The target is translation initiation factor IF-3 from Actinomycetota.

Target sequence: MPEVRLVGPNGEQVGIVRVEDALRLAEEADLDLVEVAPDARPPVAKLMDFGKFKYESAMKARDARRNQANTVLKEIRFRLKIDPHDYGTKKGHVERFLTAGDKVKVMIMFRGREQSRPEMGMRLLQRLADDVAELGHVESTPRLDGRNMTMVIAPHRKKAEARDDARREKERRRVEEGDSADEAPQTSAPTS

Starting minibinder: GPEDDDDPLAVVVHVQFEGRTYVFSVRDLPNDRYWVRALTRASEEDLLEAFAAYLIQEEEDAQ

A model of the two together, with the target as the first chain:
Amino acid sequence: MPEVRLVGPNGEQVGIVRVEDALRLAEEADLDLVEVAPDARPPVAKLMDFGKFKYESAMKARDARRNQANTVLKEIRFRLKIDPHDYGTKKGHVERFLTAGDKVKVMIMFRGREQSRPEMGMRLLQRLADDVAELGHVESTPRLDGRNMTMVIAPHRKKAEARDDARREKERRRVEEGDSADEAPQTSAPTS
Amino acid sequence: GPEDDDDPLAVVVHVQFEGRTYVFSVRDLPNDRYWVRALTRASEEDLLEAFAAYLIQEEEDAQ
Repeated sequence: MPEVRLVGPNGEQVGIVRVEDALRLAEEADLDLVEVAPDARPPVAKLMDFGKFKYESAMKARDARRNQANTVLKEIRFRLKIDPHDYGTKKGHVERFLTAGDKVKVMIMFRGREQSRPEMGMRLLQRLADDVAELGHVESTPRLDGRNMTMVIAPHRKKAEARDDARREKERRRVEEGDSADEAPQTSAPTS
Repeated sequence: GPEDDDDPLAVVVHVQFEGRTYVFSVRDLPNDRYWVRALTRASEEDLLEAFAAYLIQEEEDAQ
């Protein structure tokens, strides 16, 4: 883990710390960790309340009637030598994006001689495509792009449909929890 | 660096905002917090505004 120069929410110079320590401090302070000058040596990371910043930015944008962003792409990056736990975590991200109706670019980042044997990347991408086939389909087949191999998976359900499905599922869960509460102890189950 | 891509908890988002594309690595933290890292070179103000606009758009898309 690299180190960062940590700056507090009021500009306090905390010092050079490991990233894991910066994350612990952020959690303890209930703040975000923001790195917007990565070329600094070490990189500078700031603790800040990004929710407050976002709210203030939204008010300014509303007054100006501008500043809509378009999310162009969600991207998940893989190394060819990925262990099973990390594969599962990254697959979980792909599943969540597809369920939300987002397209996902999947990138294999080759190192060294791996570039000369792209078939290993093809196998990884095909495995992922198969693993998420209930949620999405390959829109762009794997292609070499410089030192990377990329594939695009499109969701089966578009964003408007995904939002409608989520609303219906939320209502169905509410009904089921009501029925269960009538027949069981008064412990609410979390929404899935 | 290549080390930046090893975080299995992070996702990369490409955000088009005010005529530019910004790229961020984002890890969700507990309590709706973020570990966000800009992968695009721009002023701090522009980067923060682009990421805020991304979050606002994500909330609108979720409604």

All structures and binding effects described here are computed predictions, not laboratory measurements.

Problem: The starting design is our first parent, the best design so far. Its R27, on strand 2, only grazes target L23. How does R27K change affinity?

Solution: It probably lowers it, so the parent stays. The variant has no reliable bound position, a result that such a faint original contact does not explain.

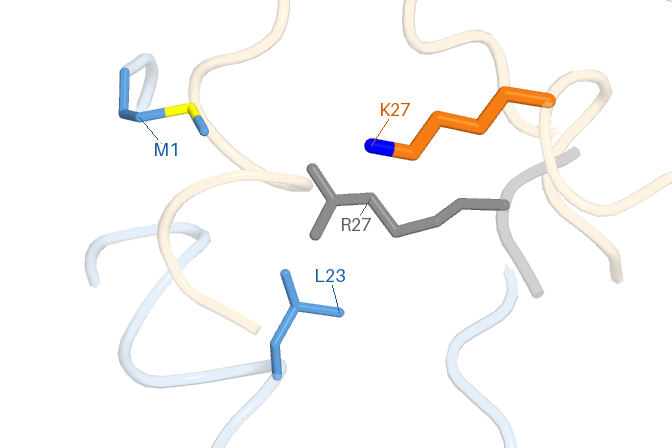
R27K overlaid on the parent's pose near target M1 and L23, with the old side chain gray, the new one orange and target residues blue. Each close-up shows one of several predicted models, with close polar atoms joined by dashes; a bond that most other predictions lack is treated as absent in the text.

Problem: Binder P2, in a loop, has no steady partner. R33, on strand 3, forms salt bridges with target D30, D32 and D49 and hydrogen-bonds to the D30 backbone. Do P2K and R33N together weaken or strengthen the association?

Solution: They greatly weaken it in the prediction and are dropped. No convincing complex emerges. Neutral asparagine cannot balance three aspartates, a likely cause, although P2K may contribute.

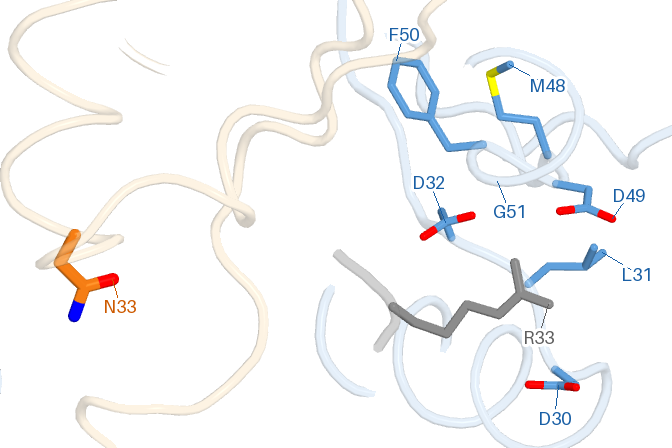
R33N overlaid on the parent's pose beside target D30, D32 and D49.

Problem: Binder A52, on the helix, rests against target F53, while P2 makes no lasting contact. With P2V and A52R, is binding tightened or loosened?

Solution: Loosened, by the look of the prediction, and we keep the parent. The variant's placement is uncertain. Arginine may crowd a spot that suits alanine, but the two substitutions cannot be separated.

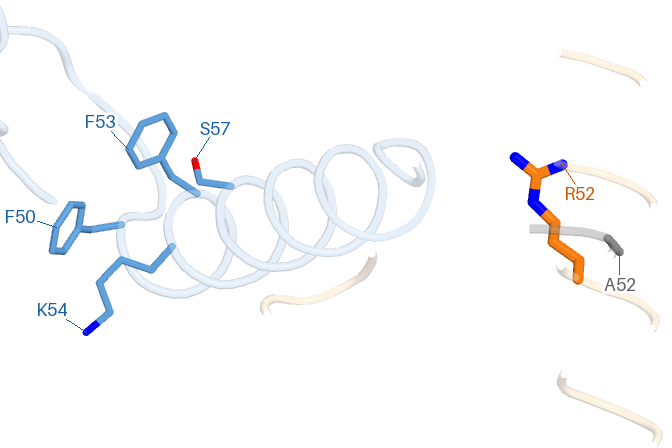
A52R among target F50, F53, K54 and S57.

Problem: Binder H14, on strand 1, pairs its backbone with target V72 and L73 and hydrogen-bonds to E75. Should we worry about H14F?

Solution: No, predicted binding is about the same, and the parent stays. Phenylalanine keeps the backbone pairing and lies against target L73 and E75, suggesting that packing can stand in for the side-chain hydrogen bond.

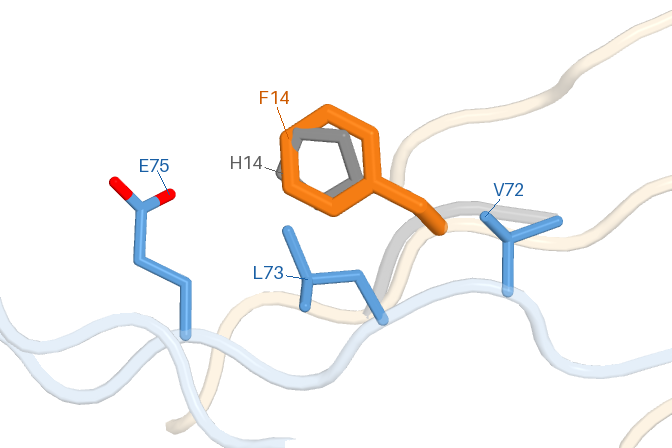
H14F beside target V72, L73 and E75.

Problem: Binder W35, on strand 3, nestles against target V19, L23 and L33. Is W35Y tolerated without loss of affinity?

Solution: Yes, predicted affinity even improves, and this variant becomes the parent. Tyrosine retains those hydrophobic partners and also touches and hydrogen-bonds to target E35. Its ring probably satisfies the nonpolar patch while its hydroxyl serves the polar rim.

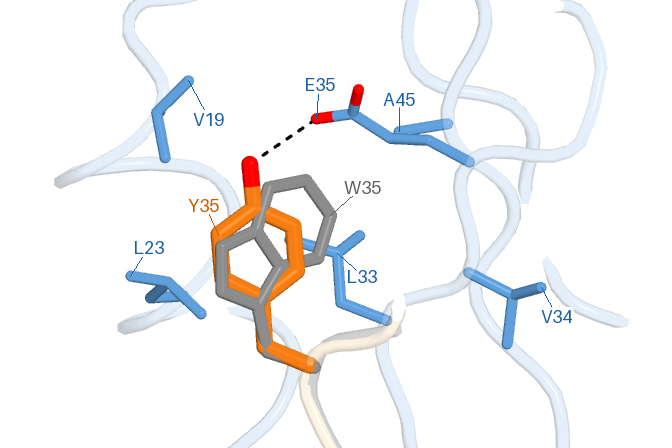
W35Y with target V19, L23, L33 and E35.

Problem: Binder E3, in a loop, has no regular partner. V36, on strand 3, pairs its backbone with target L33 and E35 and leans on V34. How would you characterise the effect of E3Y with V36R?

Solution: Very unfavourable: modelled binding suffers badly, and both are discarded. No dependable pose is found. Replacing a compact, strand-favouring valine with a long, charged residue may disrupt the pairing, though E3Y could share the blame.

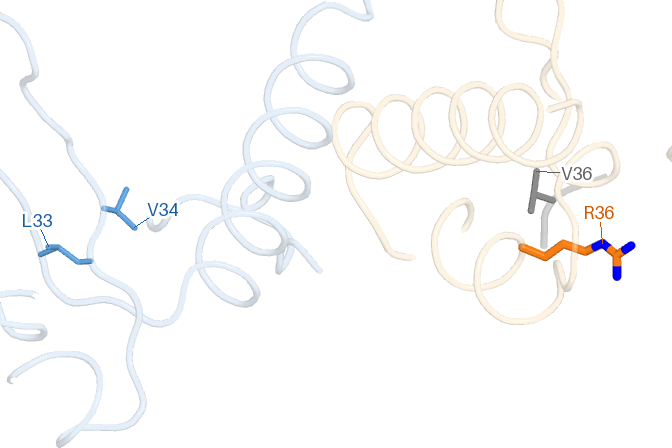
V36R beside target L33 and V34.

Problem: Binder Q16, on strand 1, pairs its backbone with target N70 and touches V72. On the helix, binder D61 meets target K159 and forms a salt bridge with R163. How do Q16S and D61S change affinity?

Solution: They probably leave it about the same, so the parent stands. S16 makes backbone bonds to target N70 and T71, while S61 only brushes K159 and R163. A gain may offset a loss, or neither may matter much.

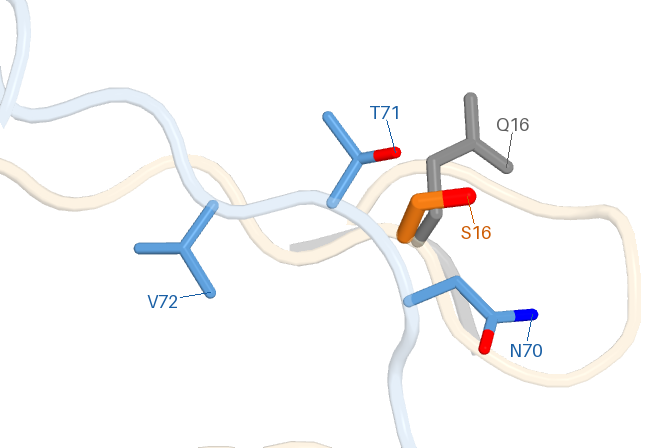
Q16S beside target N70, T71 and V72.

Problem: Binder R33 engages target D30, D32 and D49, and binder A53, on the helix, touches target A69. Do R33D and A53G weaken or strengthen the association?

Solution: They are predicted to weaken it severely, and neither is kept. The binder cannot be placed with confidence. Aspartate would plausibly be repelled by the acidic cluster, and glycine may also loosen the helix.

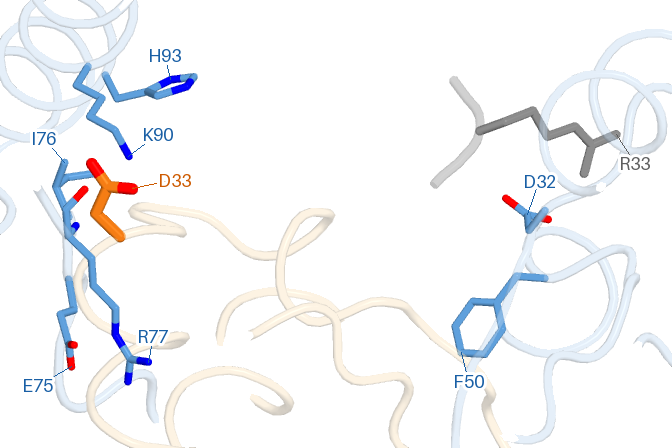
R33D overlaid on the parent's pose, with target residues including D32, F50, E75 and H93.

Problem: Binder R41, in a loop, forms a salt bridge with target D39. With R41K, is binding tightened or loosened?

Solution: Seemingly neither, in the prediction, so R41 stays. Lysine preserves the bridge, and binder R37 gains one to target E35. Either positive side chain appears adequate here.

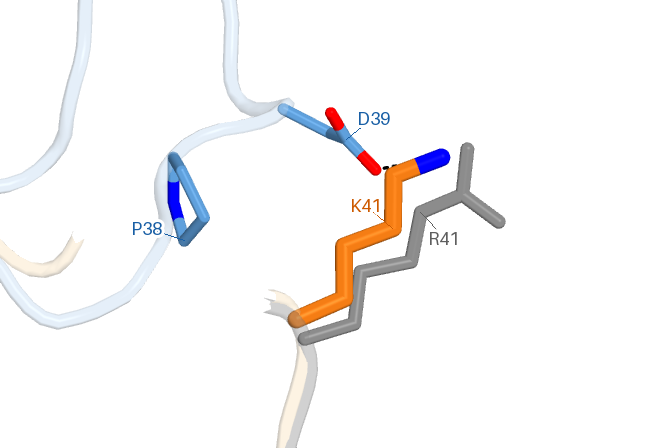
R41K beside target P38 and D39.

Problem: In the parent, R37 on strand 3 lies against target E35. Is R37N any cause for concern?

Solution: No, it seems to leave computed binding alone, and the parent is retained. Asparagine still touches target E35, although binder A52 loses contact with target K54. A positive charge looks dispensable at position 37.

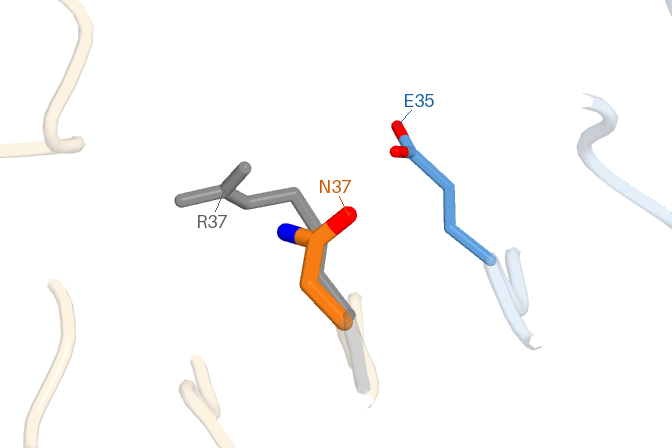
R37N beside target E35.

Problem: Binder E3 has no steady contact, while Q16 pairs its backbone with target N70 and rests on N70 and V72. Are E3R and Q16D tolerated without loss of affinity?

Solution: Yes, and predicted affinity rises, so both pass into the new parent. R3 forms a salt bridge with target E35 and touches P43, while D16 keeps the backbone bond and the V72 contact. The new charge pair is a tempting explanation, but neither substitution is tested alone.

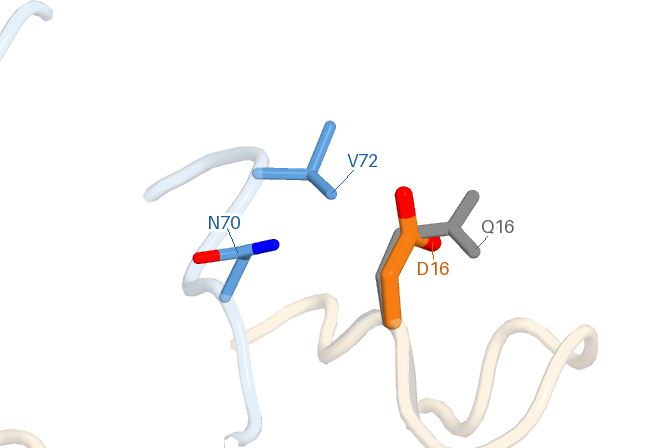
Q16D beside target N70 and V72.

Problem: Binder R3 now engages target E35 and P43, and its loop neighbour D4 skims target R79. What effect do R3E and D4F have on binding?

Solution: A neutral one: modelled binding is about the same, and the parent stays. E3 merely brushes target R147, and F4 target R77. The salt bridge goes without evident cost, so we should hesitate to credit R3 for the previous gain.

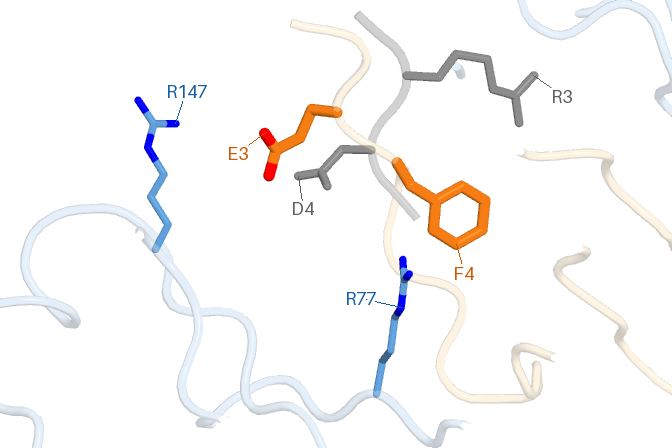
R3E and D4F near target R77 and R147, with the parent overlaid on the variant's pose.

Problem: Binder R33 sits at the target's aspartate cluster, and Y34 makes backbone hydrogen bonds with target D32 and L33. How do R33E and Y34K change affinity?

Solution: They are predicted to lower it sharply and are rejected. No trustworthy arrangement appears. Charge repulsion is a likely reason. Every variant lacking R33 has fared very poorly, though each carries a second substitution.

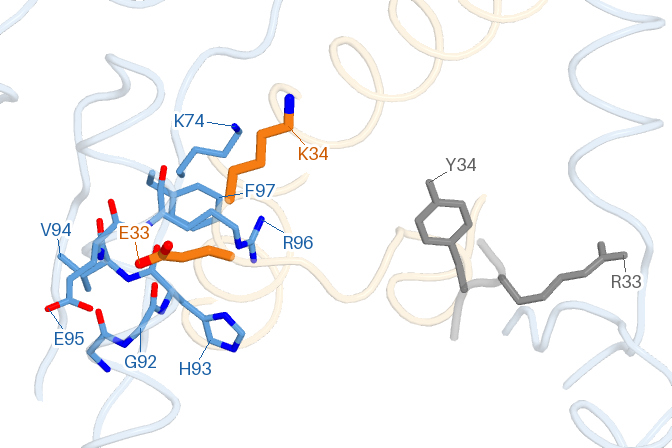
R33E and Y34K overlaid on the parent's pose, with target residues including K74, H93, R96 and F97.

Problem: Binder Y54, on the helix, presses against target T71. Does Y54L weaken or strengthen the association?

Solution: It weakens the predicted association, so tyrosine stays. Leucine scarcely reaches target A69 and T71, and binder R3 loses contact with target P43. The longer aromatic side chain probably spans this gap better.

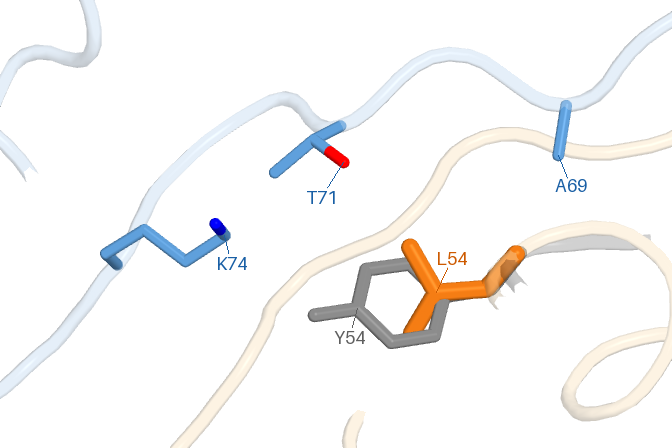
Y54L near target A69, T71 and K74.

Problem: Binder E59, late in the helix, forms a salt bridge with target K54. With E59P, is binding tightened or loosened?

Solution: Loosened, according to the prediction, and E59 is kept. Proline loses the bridge and only grazes target R163. Binder R3, A52 and D61 also lose contacts with target P43, K54 and R163, respectively. Besides removing a charge, proline probably distorts the helix.

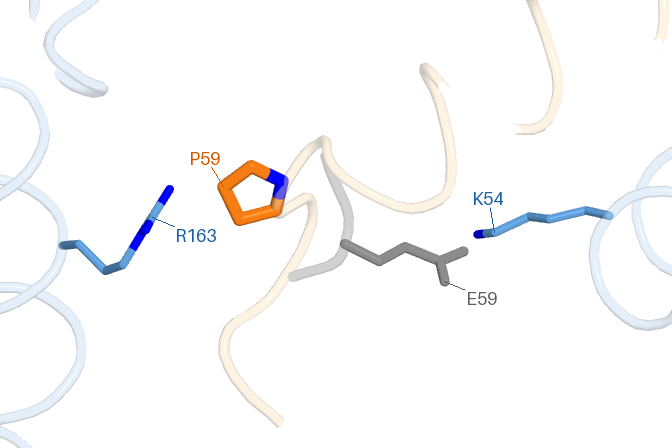
E59P with target K54 and R163.

Problem: Binder F51, on the helix, sits against target F50. Should we worry about F51E?

Solution: Yes, binding is predicted to worsen greatly, and the parent stands. Glutamate still touches target F50, but binder A52 no longer does, and a new bridge from binder R37 to target E35 does not compensate. Placing a charge against a nonpolar ring is probably costly.

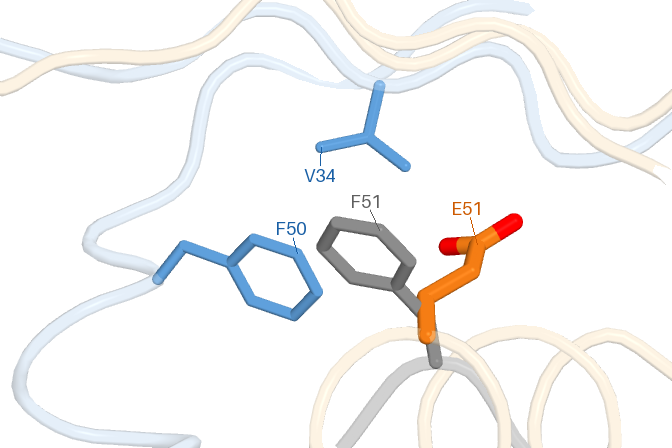
F51E near target V34 and F50.

Problem: Binder E18, in the loop after strand 1, makes only glancing contact with target N67. Is E18R tolerated without loss of affinity?

Solution: Yes, predicted affinity improves greatly, and the substitution is adopted. Arginine hydrogen-bonds to target N67 and to the backbone of R66. Its reach and hydrogen-bond donors probably secure this loop, as glutamate cannot donate to a backbone carbonyl.

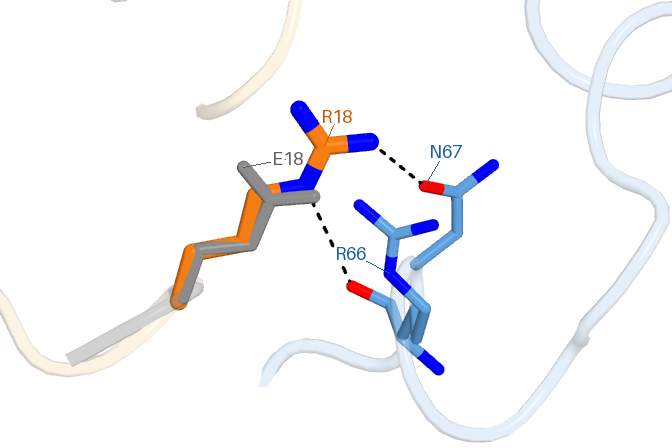
E18R beside target R66 and N67.

The best design carries E3R, Q16D, E18R and W35Y. Its interface is modelled with confidence, and it is predicted to bind far better than the starting design.

Final sequence: GPRDDDDPLAVVVHVDFRGRTYVFSVRDLPNDRYYVRALTRASEEDLLEAFAAYLIQEEEDAQ

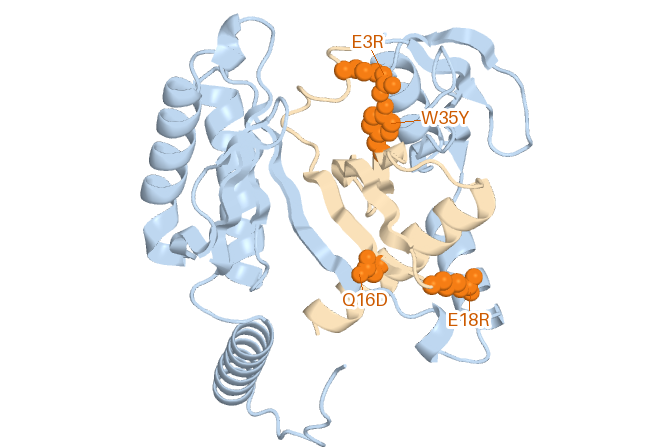
The final complex, with the target pale blue, the binder pale orange and side chains that differ from the start as orange spheres.

So what does this target want? The predictions favour a binder that pairs backbones along two stretches: strand 1 with target N70 to E75, and strand 3 with target L33 to E35. On strand 3 they favour arginine at binder position 33, facing the aspartates, and a compact valine at 36, although both lessons rest on paired substitutions. At 35 they prefer tyrosine, which combines hydrophobic packing with a hydrogen bond.

On the binder's helix, they favour aromatic residues at 51 and 54 against target F50 and T71, glutamate at 59 opposite target K54, and probably a small residue at 52. Arginine at binder position 18, reaching target R66 and N67, gives the clearest predicted gain. Binder R3 and D16 help as a pair, with their shares unresolved, while positions 14, 37 and 41 accept the alternatives tried.

The predictions argue against giving up the positive charge at binder position 33, putting charges at the nonpolar contacts of 36, 51 and 52, shortening the side chain at 54, or introducing proline into the helix.